Client: My target is a bacterial methylated-DNA-[protein]-cysteine S-methyltransferase DNA binding domain-containing protein: MELTVEKKLKIDEIVVSIKWGEITQFGDIAEMVWGKRYCGSVVGKYLFSQRGREDYPWWRVVNRDNHPVASIEALSRLENEGHKMRNGRIVKEK

My starting antibody Fv is: VH: EVQLQESGPSLVKPSQTLSLTCSVTGDSVNFLYRSWIRKFPGNKLEYMGYIFFKDRTNYHPSLKSRISITRDTSKNQYYLQLNSVTTEDTATYYCARGNLDYWGQGTSVTVSS VL: DIVLTQSPATLSVTPGDSVSLSCRASQSVRKVLHWYQQKSHESPRLLIKYASTLLSGIPSRFSGSGSGTDFTLSINSVETEDFGMYFCQQDYGRPDTFGGGTKLEIK

Where does it sit?

Consultant: Structures and outcomes here are computed rather than measured, with each effect drawn from comparing predicted interfaces. H: and L: mark the antibody's heavy and light chains, each numbered sequentially; unprefixed residues are the target's.

The site centres on a loop bearing Lys19, Trp20 and Glu22, met by heavy-chain tyrosines and light-chain CDR3. The heavy chain also covers helical patches around Glu13 to Ser17 and Asp28 to Met32.

Client: How does a candidate with H:p.Tyr50Phe, H:p.Phe53Tyr and L:p.Tyr92Ser fare?

Consultant: It scores below the starting design, which remains the parent. H:Phe50 still lies against Lys19 but lacks the hydroxyl that bonds to Glu22. H:Tyr53 adds a hydrogen bond to Glu31, while H:Lys54 loses its salt bridge there, and L:Ser92 hardly reaches Trp20. No single mutation can be blamed.

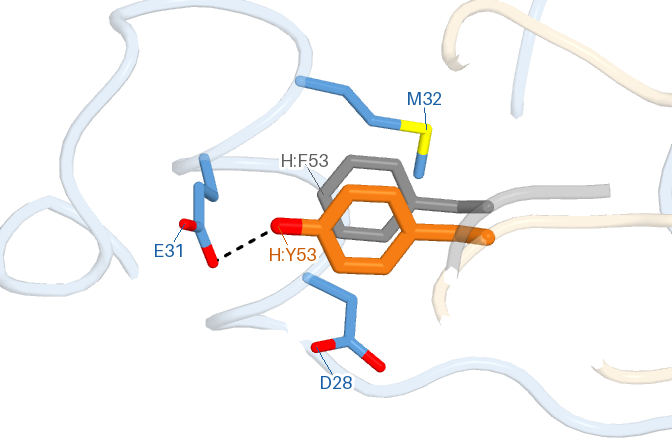
H:p.Phe53Tyr beside Asp28, Glu31 and Met32, with the old side chain gray, the new one orange and target residues blue. The close-ups each come from a single predicted structure, whose polar contacts are dashed; the text goes by what most predictions agree on, which may be fewer bonds.

Client: What about L:p.Thr53Gln with L:p.Asp96Glu?

Consultant: The modelled interaction gets stronger, and this becomes the parent. Where L:Thr53 only grazes Asp55, the longer L:Gln53 rests against it and forms a hydrogen bond. L:Glu96 preserves the salt bridge to Lys19. Extra reach plausibly helps, at either position or both.

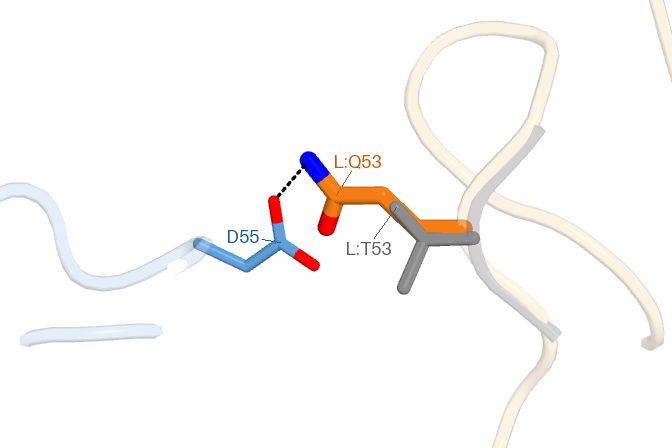
L:p.Thr53Gln near Asp55, with the old binder laid onto the new pose.

Client: And H:p.Leu32Tyr, H:p.Asn99Asp and L:p.Gln53Arg?

Consultant: Predicted affinity is lower, so the parent stays. H:Tyr32 gains a hydrogen bond to Glu13, but H:Asp99 loses asparagine's bond to the Val16 backbone, probably because a carboxylate cannot donate one. L:Arg53 bonds to the backbone of Asp55 instead of its side chain.

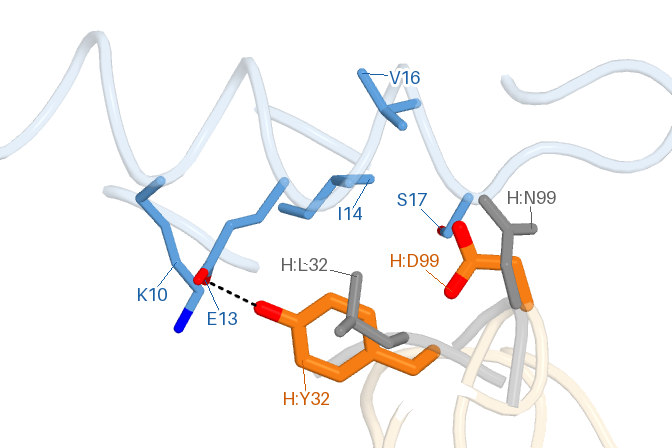
H:p.Leu32Tyr and H:p.Asn99Asp with Glu13, Ile14, Val16 and Ser17.

Client: What happens with H:p.Phe31Ile and L:p.Tyr92Ser?

Consultant: This candidate scores above the parent, and both mutations carry forward. H:Ile31 settles against Met32, leaving phenylalanine's contacts with Lys10, Glu13 and Ile14. L:Ser92 largely gives up Trp20, while H:Tyr33 and H:Tyr50 now press against Glu22. A closer fit around that glutamate may explain the gain.

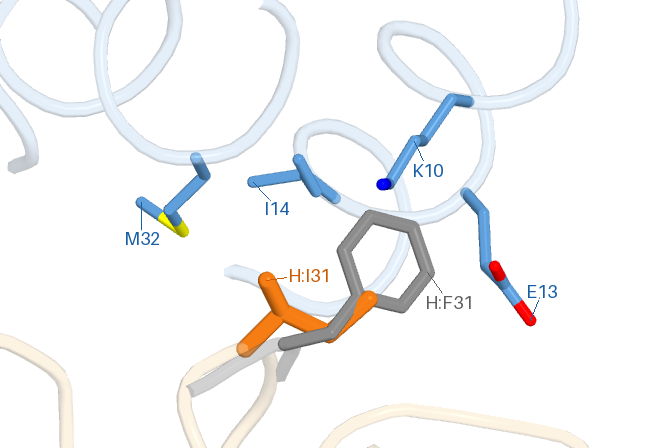
H:p.Phe31Ile among Lys10, Glu13, Ile14 and Met32.

Client: How about H:p.Ile31Val and L:p.Arg94Leu?

Consultant: The modelled interaction gets much weaker, and neither is kept. H:Val31 still meets Met32, but L:Leu94 has no lasting contact to replace arginine's salt bridge with Glu22. L:Tyr50 also loses its hydrogen bond to Arg60. The missing charge pair is the likelier cause.

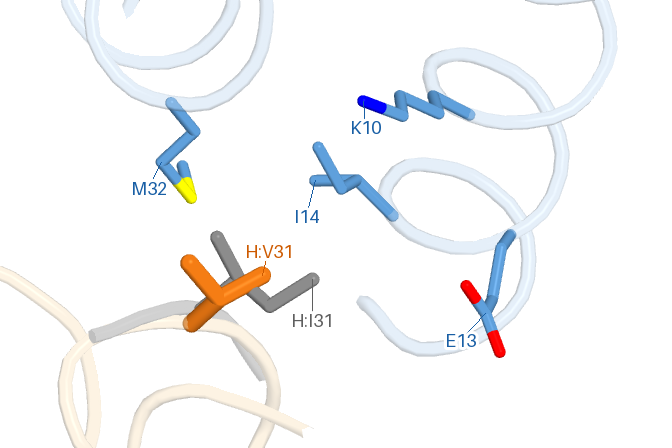
H:p.Ile31Val with Lys10, Glu13, Ile14 and Met32.

Client: What do H:p.Phe53His and L:p.Asp91Tyr do?

Consultant: They leave predicted affinity far lower, so both are dropped. H:His53 keeps the ring's contacts and adds a hydrogen bond to Glu31. L:Tyr91 bonds to the Val16 backbone and leans on Lys19, but forfeits aspartate's salt bridge. New hydrogen bonds seem a poor substitute for balancing that lysine's charge.

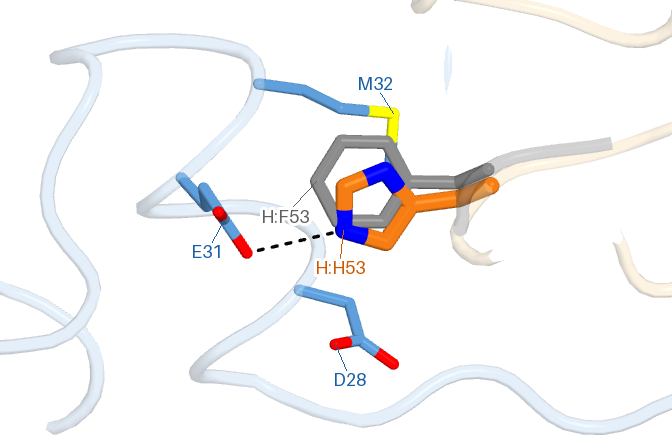
H:p.Phe53His beside Asp28, Glu31 and Met32.

Client: And the candidate with H:p.Tyr33Pro and L:p.Arg30Tyr?

Consultant: It scores far below the parent and is set aside. H:Tyr33 lies along the central loop, hydrogen bonding to Glu22 and the Lys19 backbone. Proline touches Ser17 and Lys19 but can supply neither bond. L:Tyr30 also loses arginine's contact with Trp20 and its bond to the Asn80 backbone, so both mutations may hurt.

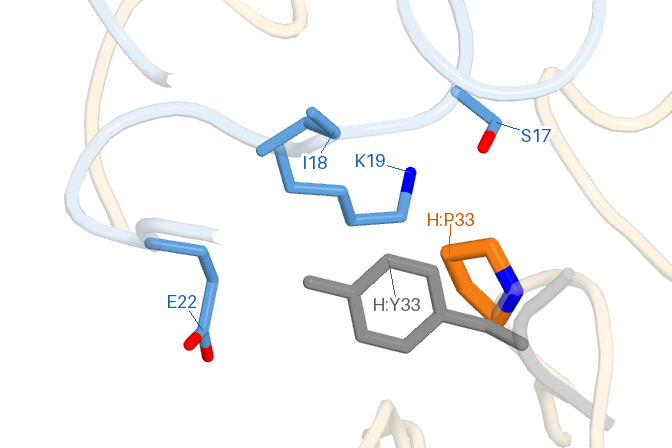
H:p.Tyr33Pro with Ser17, Ile18, Lys19 and Glu22.

Client: What about the reversions H:p.Ile31Phe, L:p.Gln53Thr and L:p.Glu96Asp?

Consultant: The modelled interaction gets weaker, and the parent stands. H:Phe31 meets Met32 as isoleucine does. However, L:Thr53 scarcely reaches Asp55, L:Asp96 only brushes Lys19, and L:Asp91 loses its salt bridge to that lysine. This supports the idea that the longer light-chain side chains are useful.

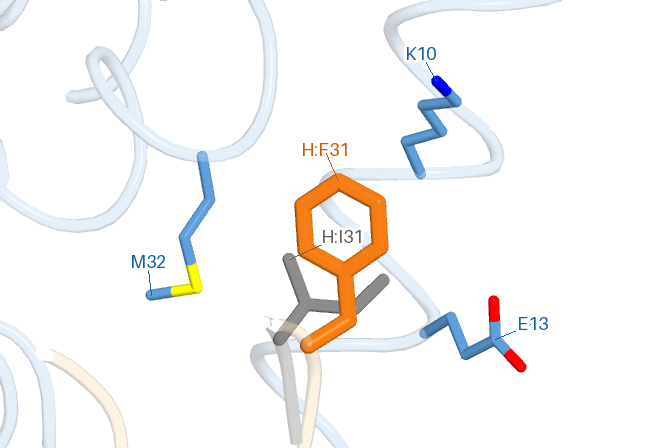
H:p.Ile31Phe near Lys10, Glu13 and Met32.

Client: How do L:p.Tyr50Phe and L:p.Asp91Glu compare?

Consultant: Predicted affinity is much lower, and neither carries forward. L:Phe50 loses tyrosine's hydrogen bond to Arg60 and its contact with Trp20. L:Glu91 still pairs with Lys19, but L:Glu96 no longer does, and H:Tyr33 loses its bond to Glu22. Even conservative mutations can apparently upset this polar network.

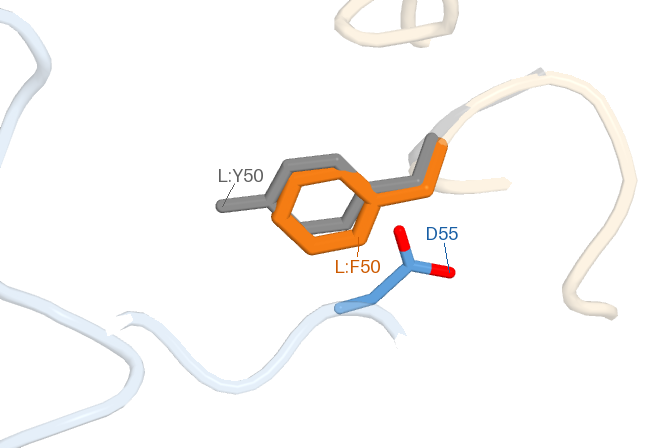
L:p.Tyr50Phe with Asp55, the old binder superimposed on the new pose.

Client: What comes of H:p.Ile31Phe, H:p.Phe52Gln and H:p.Lys54Pro?

Consultant: Predicted affinity is higher, making this the parent. H:Gln52 trades phenylalanine's contact with Thr24 for a hydrogen bond to the Ile23 backbone. H:Phe31 lies against Glu13, Ile14 and Ser17 rather than Met32, while H:Leu32 leaves Glu13 and gains Ser17, Ile18 and Met32. H:Pro54 gives up salt bridges to Asp28 and Glu31 but removes a positive charge near Arg37. The repacking and backbone bond may outweigh those lost bridges, though the contributions cannot be separated.

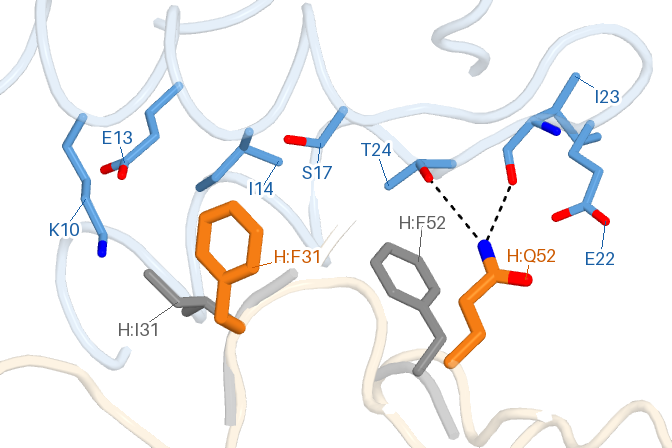
H:p.Ile31Phe and H:p.Phe52Gln with Glu13, Ile14, Ser17, Ile23 and Thr24.

Client: And H:p.Phe31Ser, H:p.Leu32Met and L:p.Arg30Trp?

Consultant: That candidate scores far below the parent and is discarded. Small H:Ser31 only skims the target, and H:Met32 touches Glu13 and Ser17 without leucine's hold on Ile14, Ile18, Thr24 and the target's Met32. The H:Gln52 bond to Ile23 and the H:Arg56 salt bridge to Glu22 also go. L:Trp30 stays against Trp20, so lost heavy-chain packing looks more important.

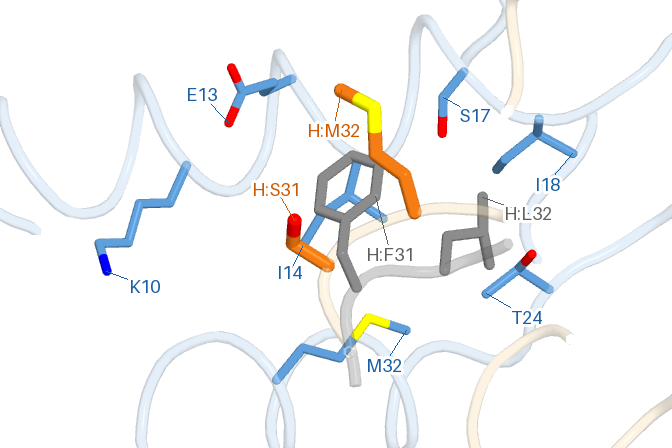
H:p.Leu32Met and H:p.Phe31Ser with the target's Glu13, Ile14, Ser17, Ile18, Thr24 and Met32.

Client: What about H:p.Tyr50Asp with L:p.Arg94Lys?

Consultant: The modelled interaction becomes much weaker, leaving the parent in place. H:Asp50 forms a salt bridge with Lys19 but sacrifices tyrosine's hydrogen bond to Glu22, while L:Lys94 still pairs with Glu22. Elsewhere, L:Asp91 loses its bridge to Lys19, H:Gln52 loses its backbone bond, and H:Asp27 approaches the like-charged Glu13. Matching charges appears insufficient without suitable geometry.

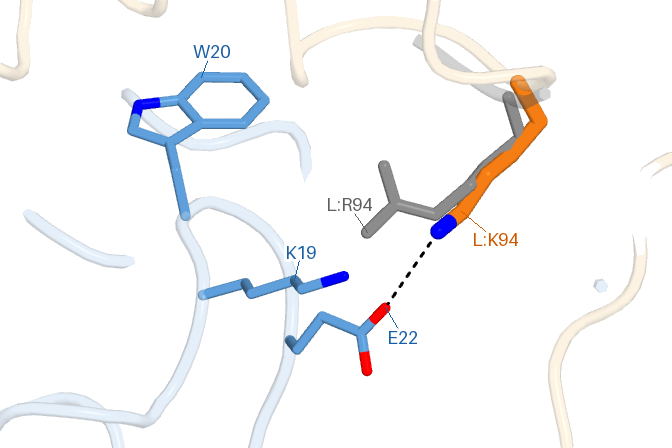
L:p.Arg94Lys beside Lys19, Trp20 and Glu22.

Client: How do H:p.Phe53Ile, L:p.Arg30Ile and L:p.Arg94His fare?

Consultant: Together they score far below the parent, and none is retained. H:Ile53 keeps Asp28 and Met32 but misses Glu31, and L:Ile30 still touches Trp20. Shorter and mostly neutral, L:His94 loses the bridge to Glu22, and L:Glu96 loses its bridge to Lys19. Disrupted charge pairing is again a likely cause.

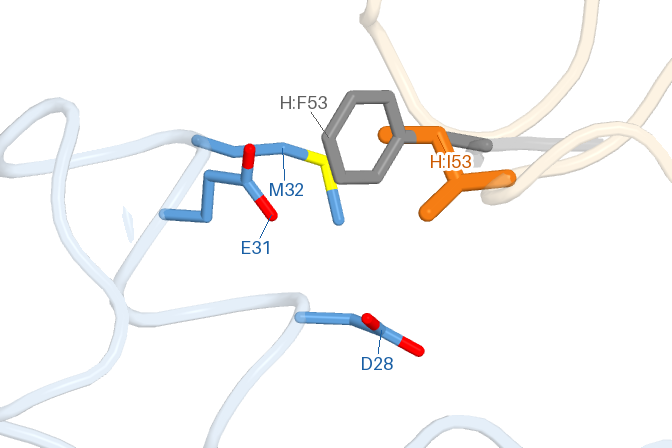
H:p.Phe53Ile with Asp28, Glu31 and Met32.

Client: And H:p.Pro54Leu plus L:p.Asp91Ser?

Consultant: Predicted affinity is far lower, so the parent holds. H:Leu54 makes fuller contact with Asp28, but L:Ser91 cannot form a salt bridge with Lys19. H:Arg56 switches from Glu22 to Asp28, and H:Gln52 loses its bond to Ile23. A new bond from the H:Gly98 backbone to Lys19 apparently fails to compensate.

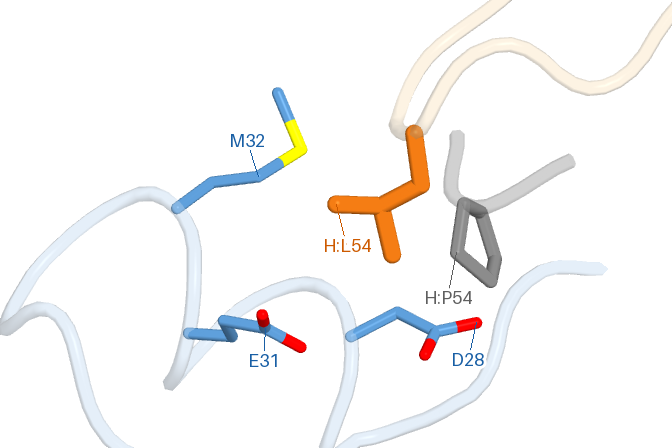
H:p.Pro54Leu near Asp28, Glu31 and Met32.

Client: What happens with L:p.Tyr50Trp and L:p.Glu96Gly?

Consultant: They make the modelled interaction much weaker and are not adopted. L:Trp50 merely grazes Val16, without tyrosine's bond to Arg60, and glycine has no side chain to pair with Lys19. H:Arg56 also loses its bridge to Glu22. Either mutation could be responsible.

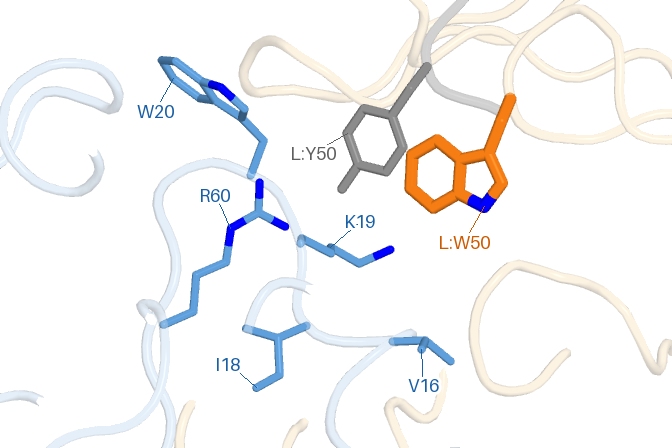
L:p.Tyr50Trp with Val16, Lys19, Trp20 and Arg60.

Client: How about H:p.Tyr33Glu and H:p.Phe53Leu?

Consultant: This candidate scores below the parent, which is retained. H:Glu33 keeps a bond to the Lys19 backbone but puts a negative charge beside Glu22, where tyrosine offers a hydrogen bond. H:Leu53 loses the ring's contacts with Asp28, Glu31 and Met32, and H:Phe31 shifts toward that helix. Repulsion and lost packing may both contribute.

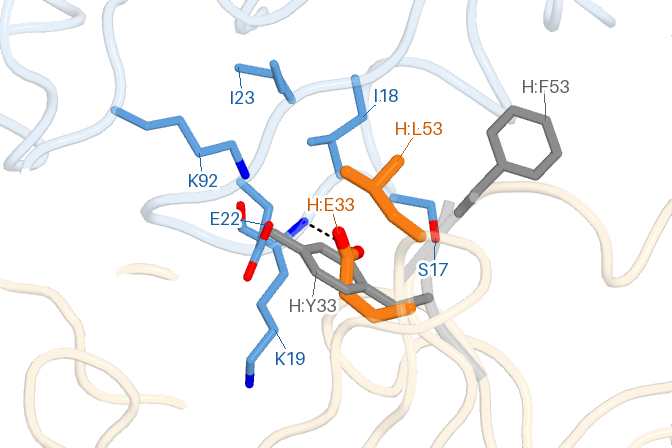
H:p.Tyr33Glu and H:p.Phe53Leu with Ser17, Ile18, Lys19 and Glu22, the old binder overlaid on the new pose.

Client: Which design comes out best?

Consultant: The current parent, which scores far above the start and has a confidently predicted interface. It carries H:p.Phe52Gln, H:p.Lys54Pro, L:p.Thr53Gln, L:p.Tyr92Ser and L:p.Asp96Glu, with H:Phe31 restored.

Its sequence is: VH: EVQLQESGPSLVKPSQTLSLTCSVTGDSVNFLYRSWIRKFPGNKLEYMGYIQFPDRTNYHPSLKSRISITRDTSKNQYYLQLNSVTTEDTATYYCARGNLDYWGQGTSVTVSS VL: DIVLTQSPATLSVTPGDSVSLSCRASQSVRKVLHWYQQKSHESPRLLIKYASQLLSGIPSRFSGSGSGTDFTLSINSVETEDFGMYFCQQDSGRPETFGGGTKLEIK

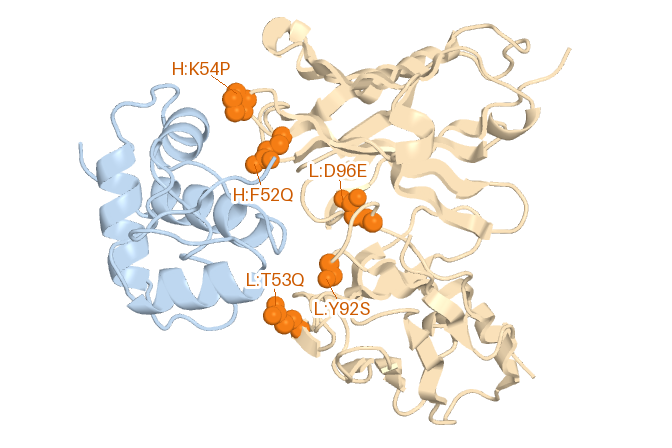
The whole final complex, with the target pale blue, the binder pale orange and side chains that differ from the start as orange spheres.

Client: So what does this target want from a binder?

Consultant: Because mutations come in groups, individual preferences are inferences. The predictions chiefly favor well-placed partners for the central loop: acidic L:Asp91 and L:Glu96 for Lys19, basic L:Arg94 and H:Arg56 for Glu22, and tyrosines at H:33 and H:50, which lie against the lysine while bonding to the glutamate.

Around that core, they favor hydrophobic bulk at H:31, leucine at H:32 and phenylalanine at H:53 against the helices, with H:Arg97 pairing with Glu13. Neutral hydrogen bonders suit the remaining sites: H:Gln52 for the Ile23 backbone, L:Gln53 for Asp55 and L:Tyr50 for Arg60. The ring at L:92 and the lysine at H:54 appear dispensable.

The predictions argue against removing the core's charges or tyrosine hydroxyls, placing an acid beside Glu22, or accepting a new contact at the expense of the network around Lys19 and Glu22.